Q: How does the starting design sit on its target? The binder is a nanobody, and the target is a DUF309 domain-containing protein from Nitratifractor, possibly just one domain of it.

Target: MPRENEDLDGALRAFCHCLSRGEFFEAHEVLEEAWHPLRRRNDPLASPVKGLINAAIAFEHLRRKRPKSRRVAAMAMEGYLKRIRREKRLDAAYELVESLRRSWEI

Starting nanobody: QVQLQESGGGLVQAGGSLRLSCATSTHIGDQFLMAWFRQAPGKEREFVAVLMVIIGSTDYANSVKNRFTISRDNAKNTVYLQMNSLKPEDTAVYYCAAASVAGRPRYPESYDNWGQGTQVTVSS

Predicted structure:
């Protein structure tokens, strides 16, 4: 199964690339594609990866600046916060998400 | 490969201000992250501030939040660190750093180019 680990790591790099560019919708899409196989096989990483997807969704709501955007974003962000797990493979994504949370005050 | 040159360091009394400059040899937009780190004698290099270049977001170490501001001037290919309300604890060599790929903004290993540093000394 060597491609599965490379697929997740590649998806995490693309996720960070998208976050750094403000491409939050695409960030959620690339990680969601890698998430489905994790969920299907009950991989322990499925939960924290879903958390990162939720963070991208939260930032996308904030970017759109619609009525109630902060409330909807806060709900998605709770999905991220409750799924945080220590995992070195996710460190870059976590640190970038946390930097964005501080910048956007969410 | 980008080259970084810091300037603006010096000696200042506590409560004073300094502005550091980081001149880059290429357009700032070629980078994902531009950051300032600092290192006091006998201590590890410490994160100060980061500009996430494309999106324009910034982040700060807690110890400098609301006193320091990272900014840029695209026309001059220069990143700045405005340092206000300086304290003796801010005494350090300040380094400008750039990352050509997305990475961990607060982590020195994410940065693939570094300046030579500029000394900031804050007297009591």
């Amino acid at each position: 199964m060597p491609r599965e680990n490379e697929d997740l790591d590649g998806a995490l790099r693309a996720f960070c690339h998208c976050l750094s560019r403000g491409e939050f919708f695409e960030a959620h899409e690339v990680l969601e594609e890698a998430w489905h196989p994790l969920r299907r096989r009950n991989d322990p990483l499925a939960s924290p990866v879903k958390g990162l997807i939720n963070a991208a969704i939260a930032f996308e709501h904030l970017r759109r600046k619609r009525p109630k955007s902060r409330r909807v974003a806060a709900m998605a962000m709770e999905g991220y916060l409750k799924r945080i797990r220590r995992e070195k493979r996710l460190d870059a994504a976590y640190e970038l998400v946390e930097s964005l949370r501080r910048s956007w005050e969410i | 490969q980008v080259q970084l040159q810091e300037s603006g360091g010096g000696l200042v009394q506590a409560g004073g201000s300094l502005r550091l400059s980081c001149a880059t040899s290429t357009h700032i937009g070629d980078q994902f992250l531009m950051a300032w780190f600092r290192q006091a004698p006998g201590k590890e290099r410490e994160f100060v501030a980061v500009l996430m270049v494309i999106i324009g977001s910034t982040d700060y170490a807690n110890s400098v939040k609301n006193r320091f501001t990272i900014s840029r001037d695209n026309a001059k290919n220069t990143v700045y660190l405005q340092m206000n309300s300086l304290k003796p604890e801010d005494t350090a060599v300040y380094y400008c750093a750039a990352a050509s790929v997305a990475g961990r903004p607060r982590y020195p290993e994410s940065y693939d180019n570094w300046g030579q540093g500029t000394q900031v000394t804050v007297s009591s």

A: It sits against a mostly helical surface. Numbering runs sequentially along each chain, not by an antibody scheme. In the binder's CDR1 loop, Phe32 rests on target His17 and Ser20. In CDR2, Met52, Ile54 and Ile55 supply nonpolar packing, while Ser57, Thr58 and Asp59 make hydrogen bonds. CDR3 reaches target Cys16 and the stretch from Asp91 to Leu96. All structures and effects on binding here are computed from a model's assessment of the interface, not measured.

Q: What does serine in place of the binder's Thr58 do?

A: Predicted binding is about the same, so the starting design remains the running best. Either residue hydrogen-bonds to target Ser103 through the backbone, which may be why threonine's methyl group is dispensable.

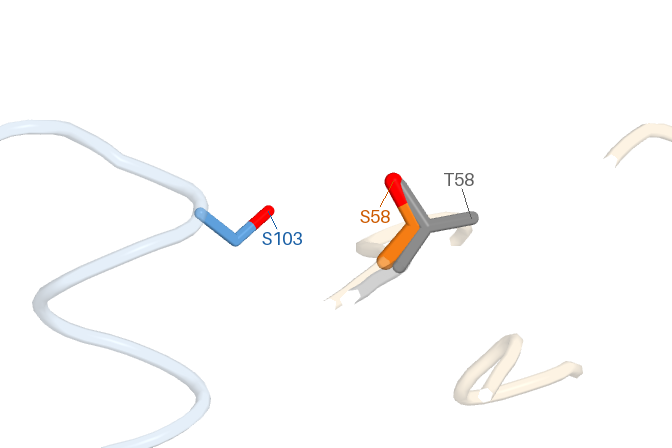
Serine in place of Thr58, with the old side chain gray, the new one orange and target Ser103 blue. Each close-up shows one of several predicted models, with close polar atoms joined by dashes; the text counts only contacts that most of the models share.

Q: And glutamate in place of Arg106, in CDR3?

A: That design is predicted to bind far more weakly and is dropped. Binder Arg106 lies near target Arg102, so reversing its charge looks attractive on paper, yet the variant has no reliable placement on the target. The contacts do not explain the loss.

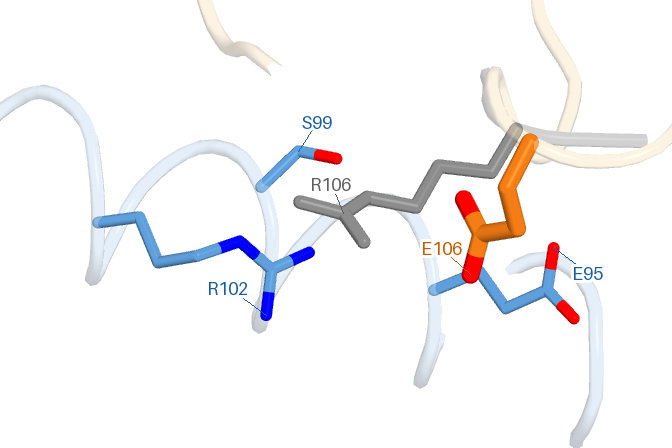
Glutamate in place of Arg106, overlaid on the earlier pose near target Glu95, Ser99 and Arg102.

Q: What about leucine in place of Thr58 with glutamate in place of Asp59, both in CDR2?

A: The pair comes out far behind in the prediction, with no dependable pose. In the running best, Asp59 hydrogen-bonds to target Ser99 and forms a salt bridge with target Arg102. A longer acid might spoil that geometry, but this design cannot separate the two mutations.

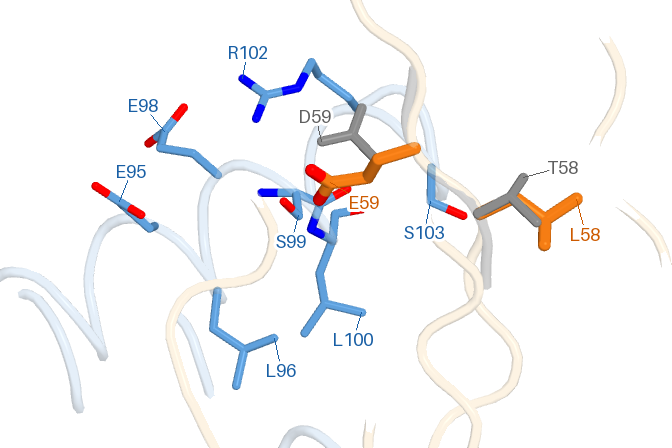
Leucine and glutamate in place of Thr58 and Asp59, overlaid on the earlier pose near target Ser99, Arg102 and Ser103.

Q: How does asparagine in place of the binder's Tyr107 fare?

A: It is predicted to bind more tightly and becomes the running best. This CDR3 position only grazes target Glu95, whether it holds the aromatic ring or the small amide, so direct contacts offer no clear reason.

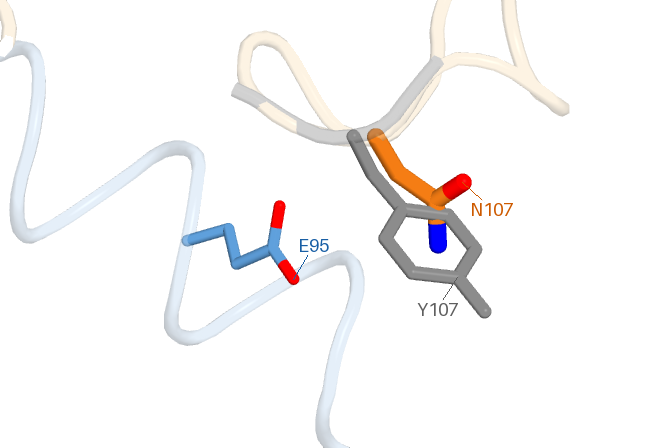
Asparagine in place of Tyr107, beside target Glu95.

Q: From there, what about tyrosine in place of the binder's Met52 and serine in place of its Asn107?

A: Predicted binding is much weaker, and Asn107 stays. Met52 lies against target Ser99 and Leu100, where a rigid ring may fit worse than a flexible chain. The variant's position is uncertain, though, and either mutation could be responsible.

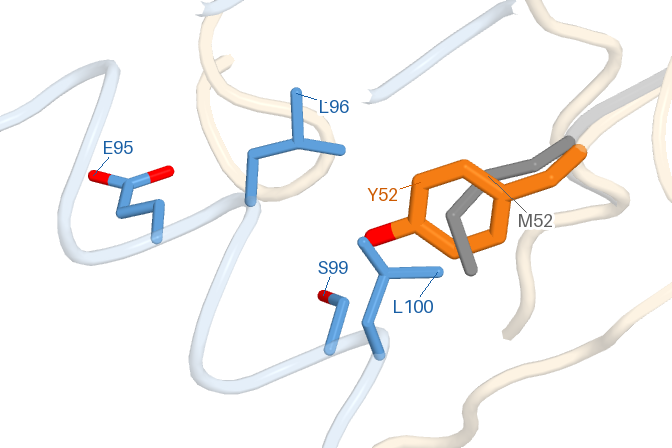
Tyrosine in place of Met52, overlaid on the earlier pose near target Leu96, Ser99 and Leu100.

Q: What happens with serine in place of the binder's Met52?

A: It falls far behind the running best in the prediction, and no convincing complex emerges. Serine is short and polar, so it probably cannot replace methionine's packing against target Leu100.

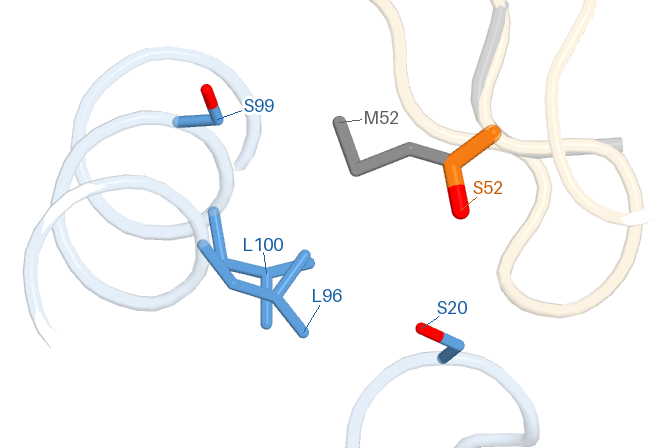
Serine in place of Met52, overlaid on the earlier pose near target Ser20, Leu96, Ser99 and Leu100.

Q: And arginine in place of Ser57 with lysine in place of Asp59, in CDR2?

A: This design is predicted to bind far more weakly and cannot be placed with confidence. In the running best, Ser57 hydrogen-bonds to target Ser103 and Trp104, while Asp59 pairs with target Arg102. Long positive side chains could disrupt those bonds and repel that arginine, though neither mutation is isolated.

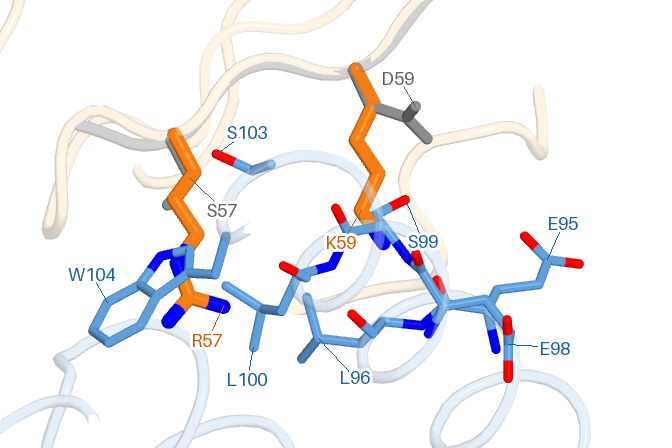
Arginine and lysine in place of Ser57 and Asp59, overlaid on the earlier pose near target Ser99, Ser103 and Trp104.

Q: What does histidine in place of the binder's Asp59 do?

A: It comes out far behind in the prediction, without a settled pose. Histidine is bulkier and lacks the negative charge, so it presumably gives up the salt bridge to target Arg102 and may disturb the bond to target Ser99.

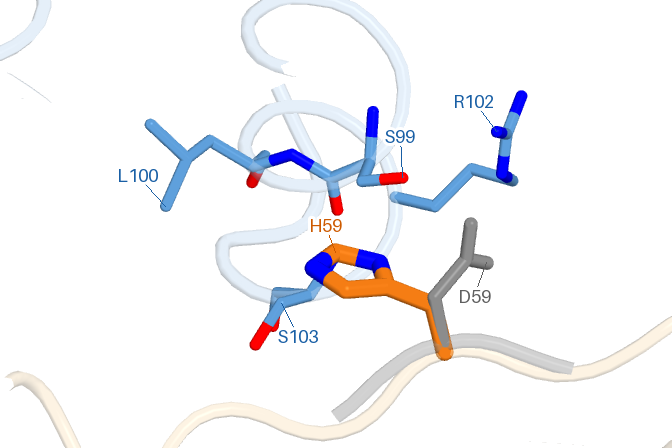
Histidine in place of Asp59, overlaid on the earlier pose near target Ser99 and Arg102.

Q: How about arginine in place of the binder's Phe32 with tryptophan in place of its Arg106?

A: Much weaker binding is predicted, and the arrangement of the complex is unclear. The design removes the ring resting on target His17 and Ser20 and puts a large ring near target Arg102. Either change could account for the result.

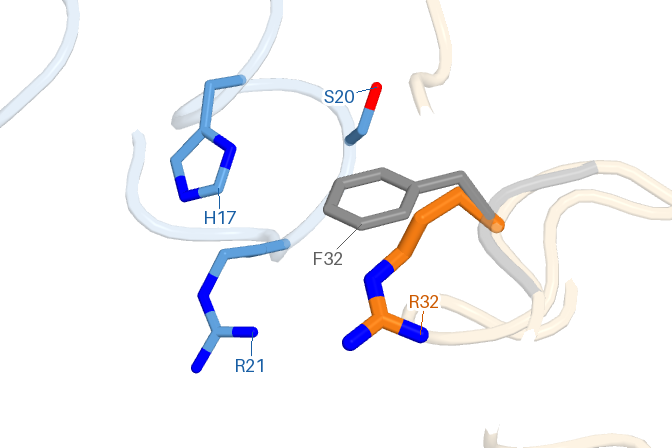
Arginine in place of Phe32, overlaid on the earlier pose near target His17, Ser20 and Arg21.

Q: And leucine in place of the binder's Ile55 with glutamate in place of its Arg106?

A: The prediction puts it far behind, with no trustworthy pose. In the running best, Ile55 nestles against target Gly22, Phe24, Leu100 and Trp104. Glutamate at 106 is already very costly alone in the starting design, so this says little about leucine.

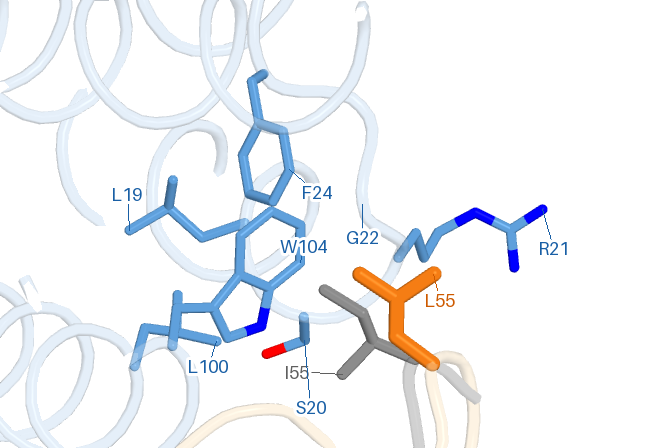
Leucine in place of Ile55, overlaid on the earlier pose near target Gly22, Phe24, Leu100 and Trp104.

Q: What about tyrosine in place of the binder's Met52 by itself?

A: It is predicted to bind far more weakly, again without a clear placement, so tyrosine does harm even with Asn107 intact. Since serine also fares badly, the surface at target Ser99 and Leu100 seems to need a nonpolar side chain with both reach and flexibility.

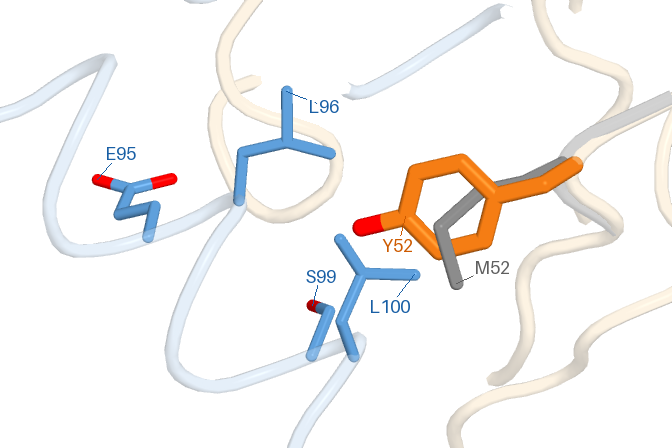
Tyrosine in place of Met52, overlaid on the earlier pose near target Glu95, Leu96, Ser99 and Leu100.

Q: What comes of leucine in place of the binder's Phe32 with serine in place of its Thr58?

A: The pair comes out ahead in the prediction and joins Asn107 in the running best. Leu32 lies against target Ser20 and Arg21, whereas phenylalanine meets His17 and Ser20. Binder Ile55 trades target Phe24 for Ser20, and binder Arg104 gains a salt bridge to target Asp91. Serine alone is neutral in the starting design, which points toward leucine, but leucine is not tested alone.

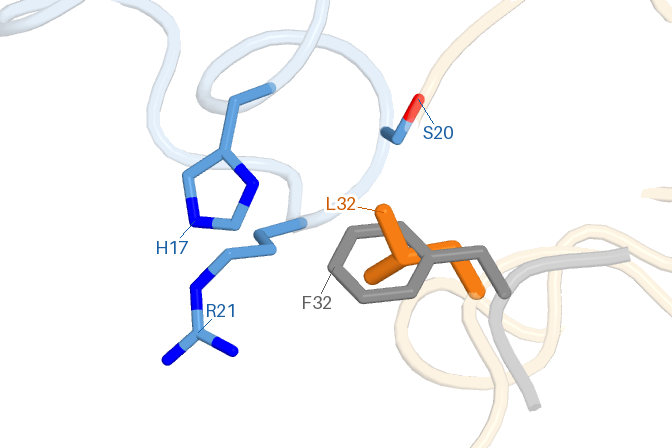
Leucine in place of Phe32, beside target His17, Ser20 and Arg21.

Q: And lysine in place of Ala102, in CDR3?

A: Predicted binding is far weaker, and the mutation is dropped. Alanine sits against target Cys16, while the variant has no well-defined pose. A long, charged side chain may be hard to accommodate at that contact.

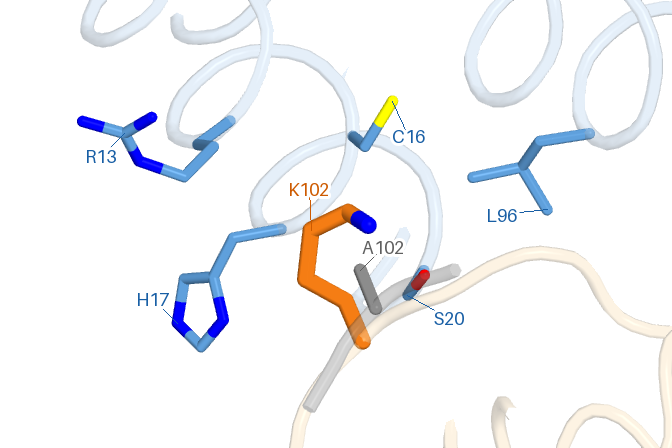
Lysine in place of Ala102, with target Arg13, Cys16, His17, Ser20 and Leu96.

Q: What about isoleucine in place of that same Ala102?

A: It comes out about level in the prediction, so alanine stays. Isoleucine keeps target Cys16 and also reaches His17, Ser20 and Leu96. Meanwhile, binder Leu32 loses target Ser20, and binder Ile55 loses target Ser20 and Gly22. The gains and losses plausibly cancel.

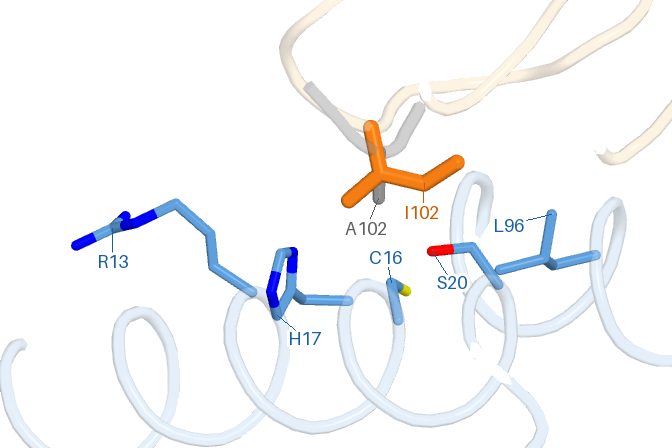
Isoleucine in place of Ala102, with target Cys16, His17, Ser20 and Leu96.

Q: How does isoleucine in place of Pro105, in CDR3, fare?

A: It is predicted to bind more weakly than the running best. Isoleucine keeps proline's packing against target Glu95 and Leu96 and adds a backbone hydrogen bond to Glu95. However, binder Ile55 loses target Ser20 and Gly22, and binder Ser58 loses its bond to target Ser103. Proline's ring may hold the loop in a shape that suits the wider interface.

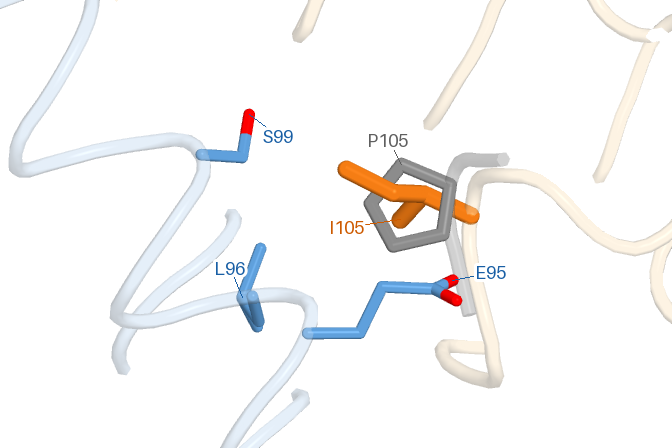
Isoleucine in place of Pro105, beside target Glu95, Leu96 and Ser99.

Q: And valine in place of the binder's Pro105?

A: That design comes out behind in the prediction too, so proline stays. Valine makes the backbone bond to target Glu95 but loses the packing against Glu95 and Leu96. In both variants, the new bond apparently fails to make up for proline's shape or rigidity.

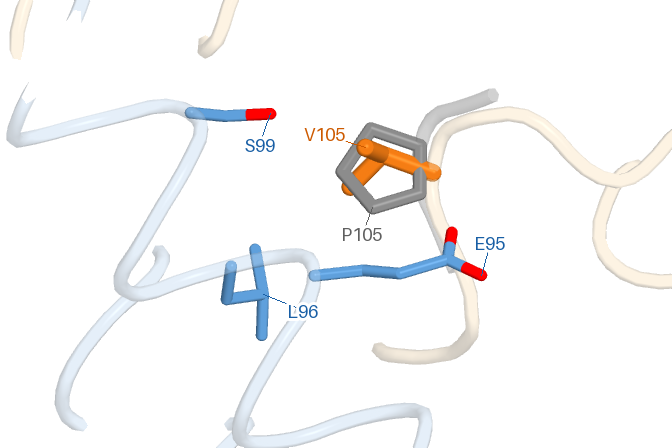
Valine in place of Pro105, beside target Glu95, Leu96 and Ser99.

Q: What does glycine in place of the binder's Ser58 do?

A: Tighter binding is predicted, making this the running best. The backbone bond to target Ser103 persists, and binder Met52 now reaches target Leu96. Binder Leu32 loses target Ser20, and binder Arg106 loses a backbone bond to target Glu95. With threonine and serine about equal here, glycine's greater backbone freedom may be what lets CDR2 settle better.

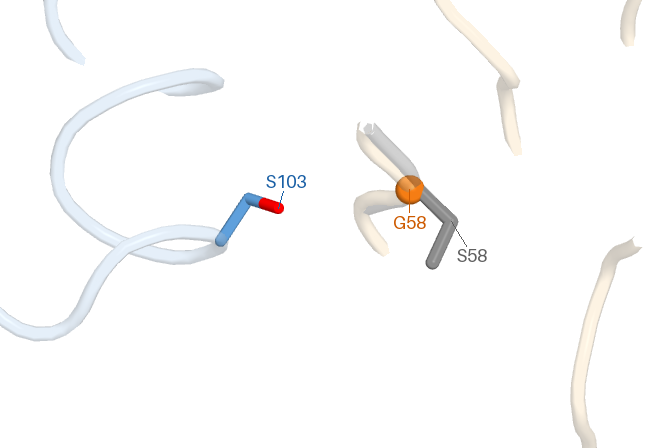
Glycine in place of Ser58, beside target Ser103.

Q: What about glutamate in place of the binder's Asp59 by itself?

A: It is predicted to bind far more weakly, with no reliable pose, and is dropped. The charge is unchanged, but the side chain is one carbon longer. This suggests that the bonds to target Ser99 and Arg102 depend on aspartate's exact reach.

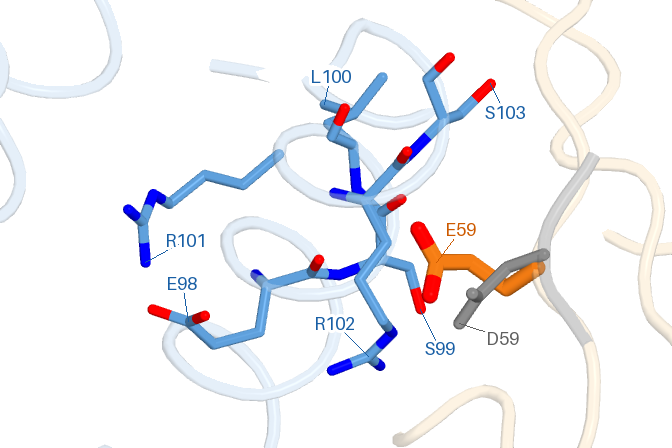
Glutamate in place of Asp59, overlaid on the earlier pose near target Ser99, Arg102 and Ser103.

Q: And valine in place of Leu33, in CDR1?

A: It comes out behind in the prediction, and leucine stays. Leu33 only brushes target Leu96, and the shorter valine makes no lasting contact. Binder Leu32 regains target Ser20, but binder Met52 loses target Leu96, so Leu33 may help by positioning its neighbours.

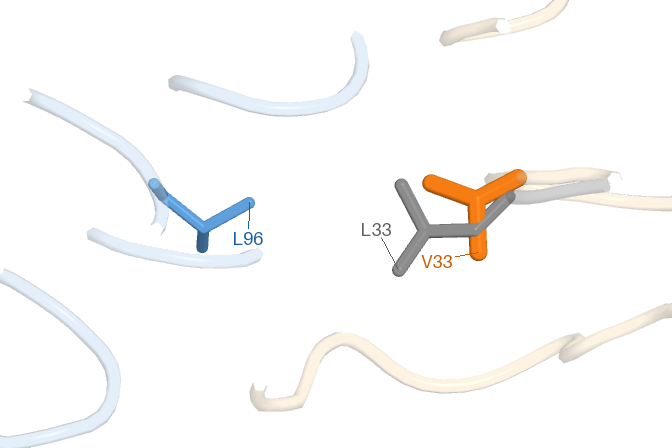
Valine in place of Leu33, with target Leu96.

Q: Which design is best overall?

A: It is the nanobody with leucine in place of Phe32, glycine in place of Thr58 and asparagine in place of Tyr107. It is predicted to bind far more tightly than the starting design, and its interface is modelled with confidence.

Final nanobody: QVQLQESGGGLVQAGGSLRLSCATSTHIGDQLLMAWFRQAPGKEREFVAVLMVIIGSGDYANSVKNRFTISRDNAKNTVYLQMNSLKPEDTAVYYCAAASVAGRPRNPESYDNWGQGTQVTVSS

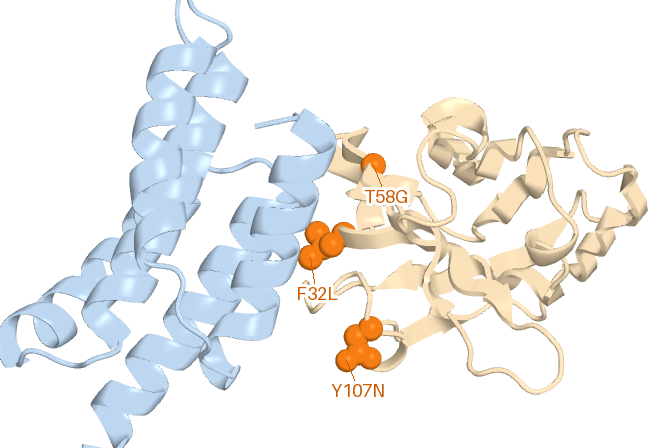
The whole final complex, with the target pale blue, the binder pale orange and the side chains that differ from the start as orange spheres.

Q: What does this target want from a binder?

A: The predictions favor nonpolar packing beside precisely fitted polar contacts, much of it from CDR2. The binder's flexible Met52 covers target Leu96 and Leu100, and its short, acidic Asp59 engages target Ser99 and Arg102. Binder Leu32, Ile54 and Ile55 gather around target Arg21, while Ser57 and Gly58 hydrogen-bond to target Ser103.

In CDR3, they favor alanine or isoleucine at 102 against target Cys16, proline at 105 against target Glu95 and Leu96, and asparagine over tyrosine at 107. Binder Arg104 forms a salt bridge with target Glu95, though no mutation tests it or Ile54.

The binder changes they disfavor are serine or tyrosine at 52, histidine or even glutamate at 59, lysine at 102, valine at 33, and isoleucine or valine at 105. They also favor keeping Arg106 over glutamate, despite the like charge nearby on the target.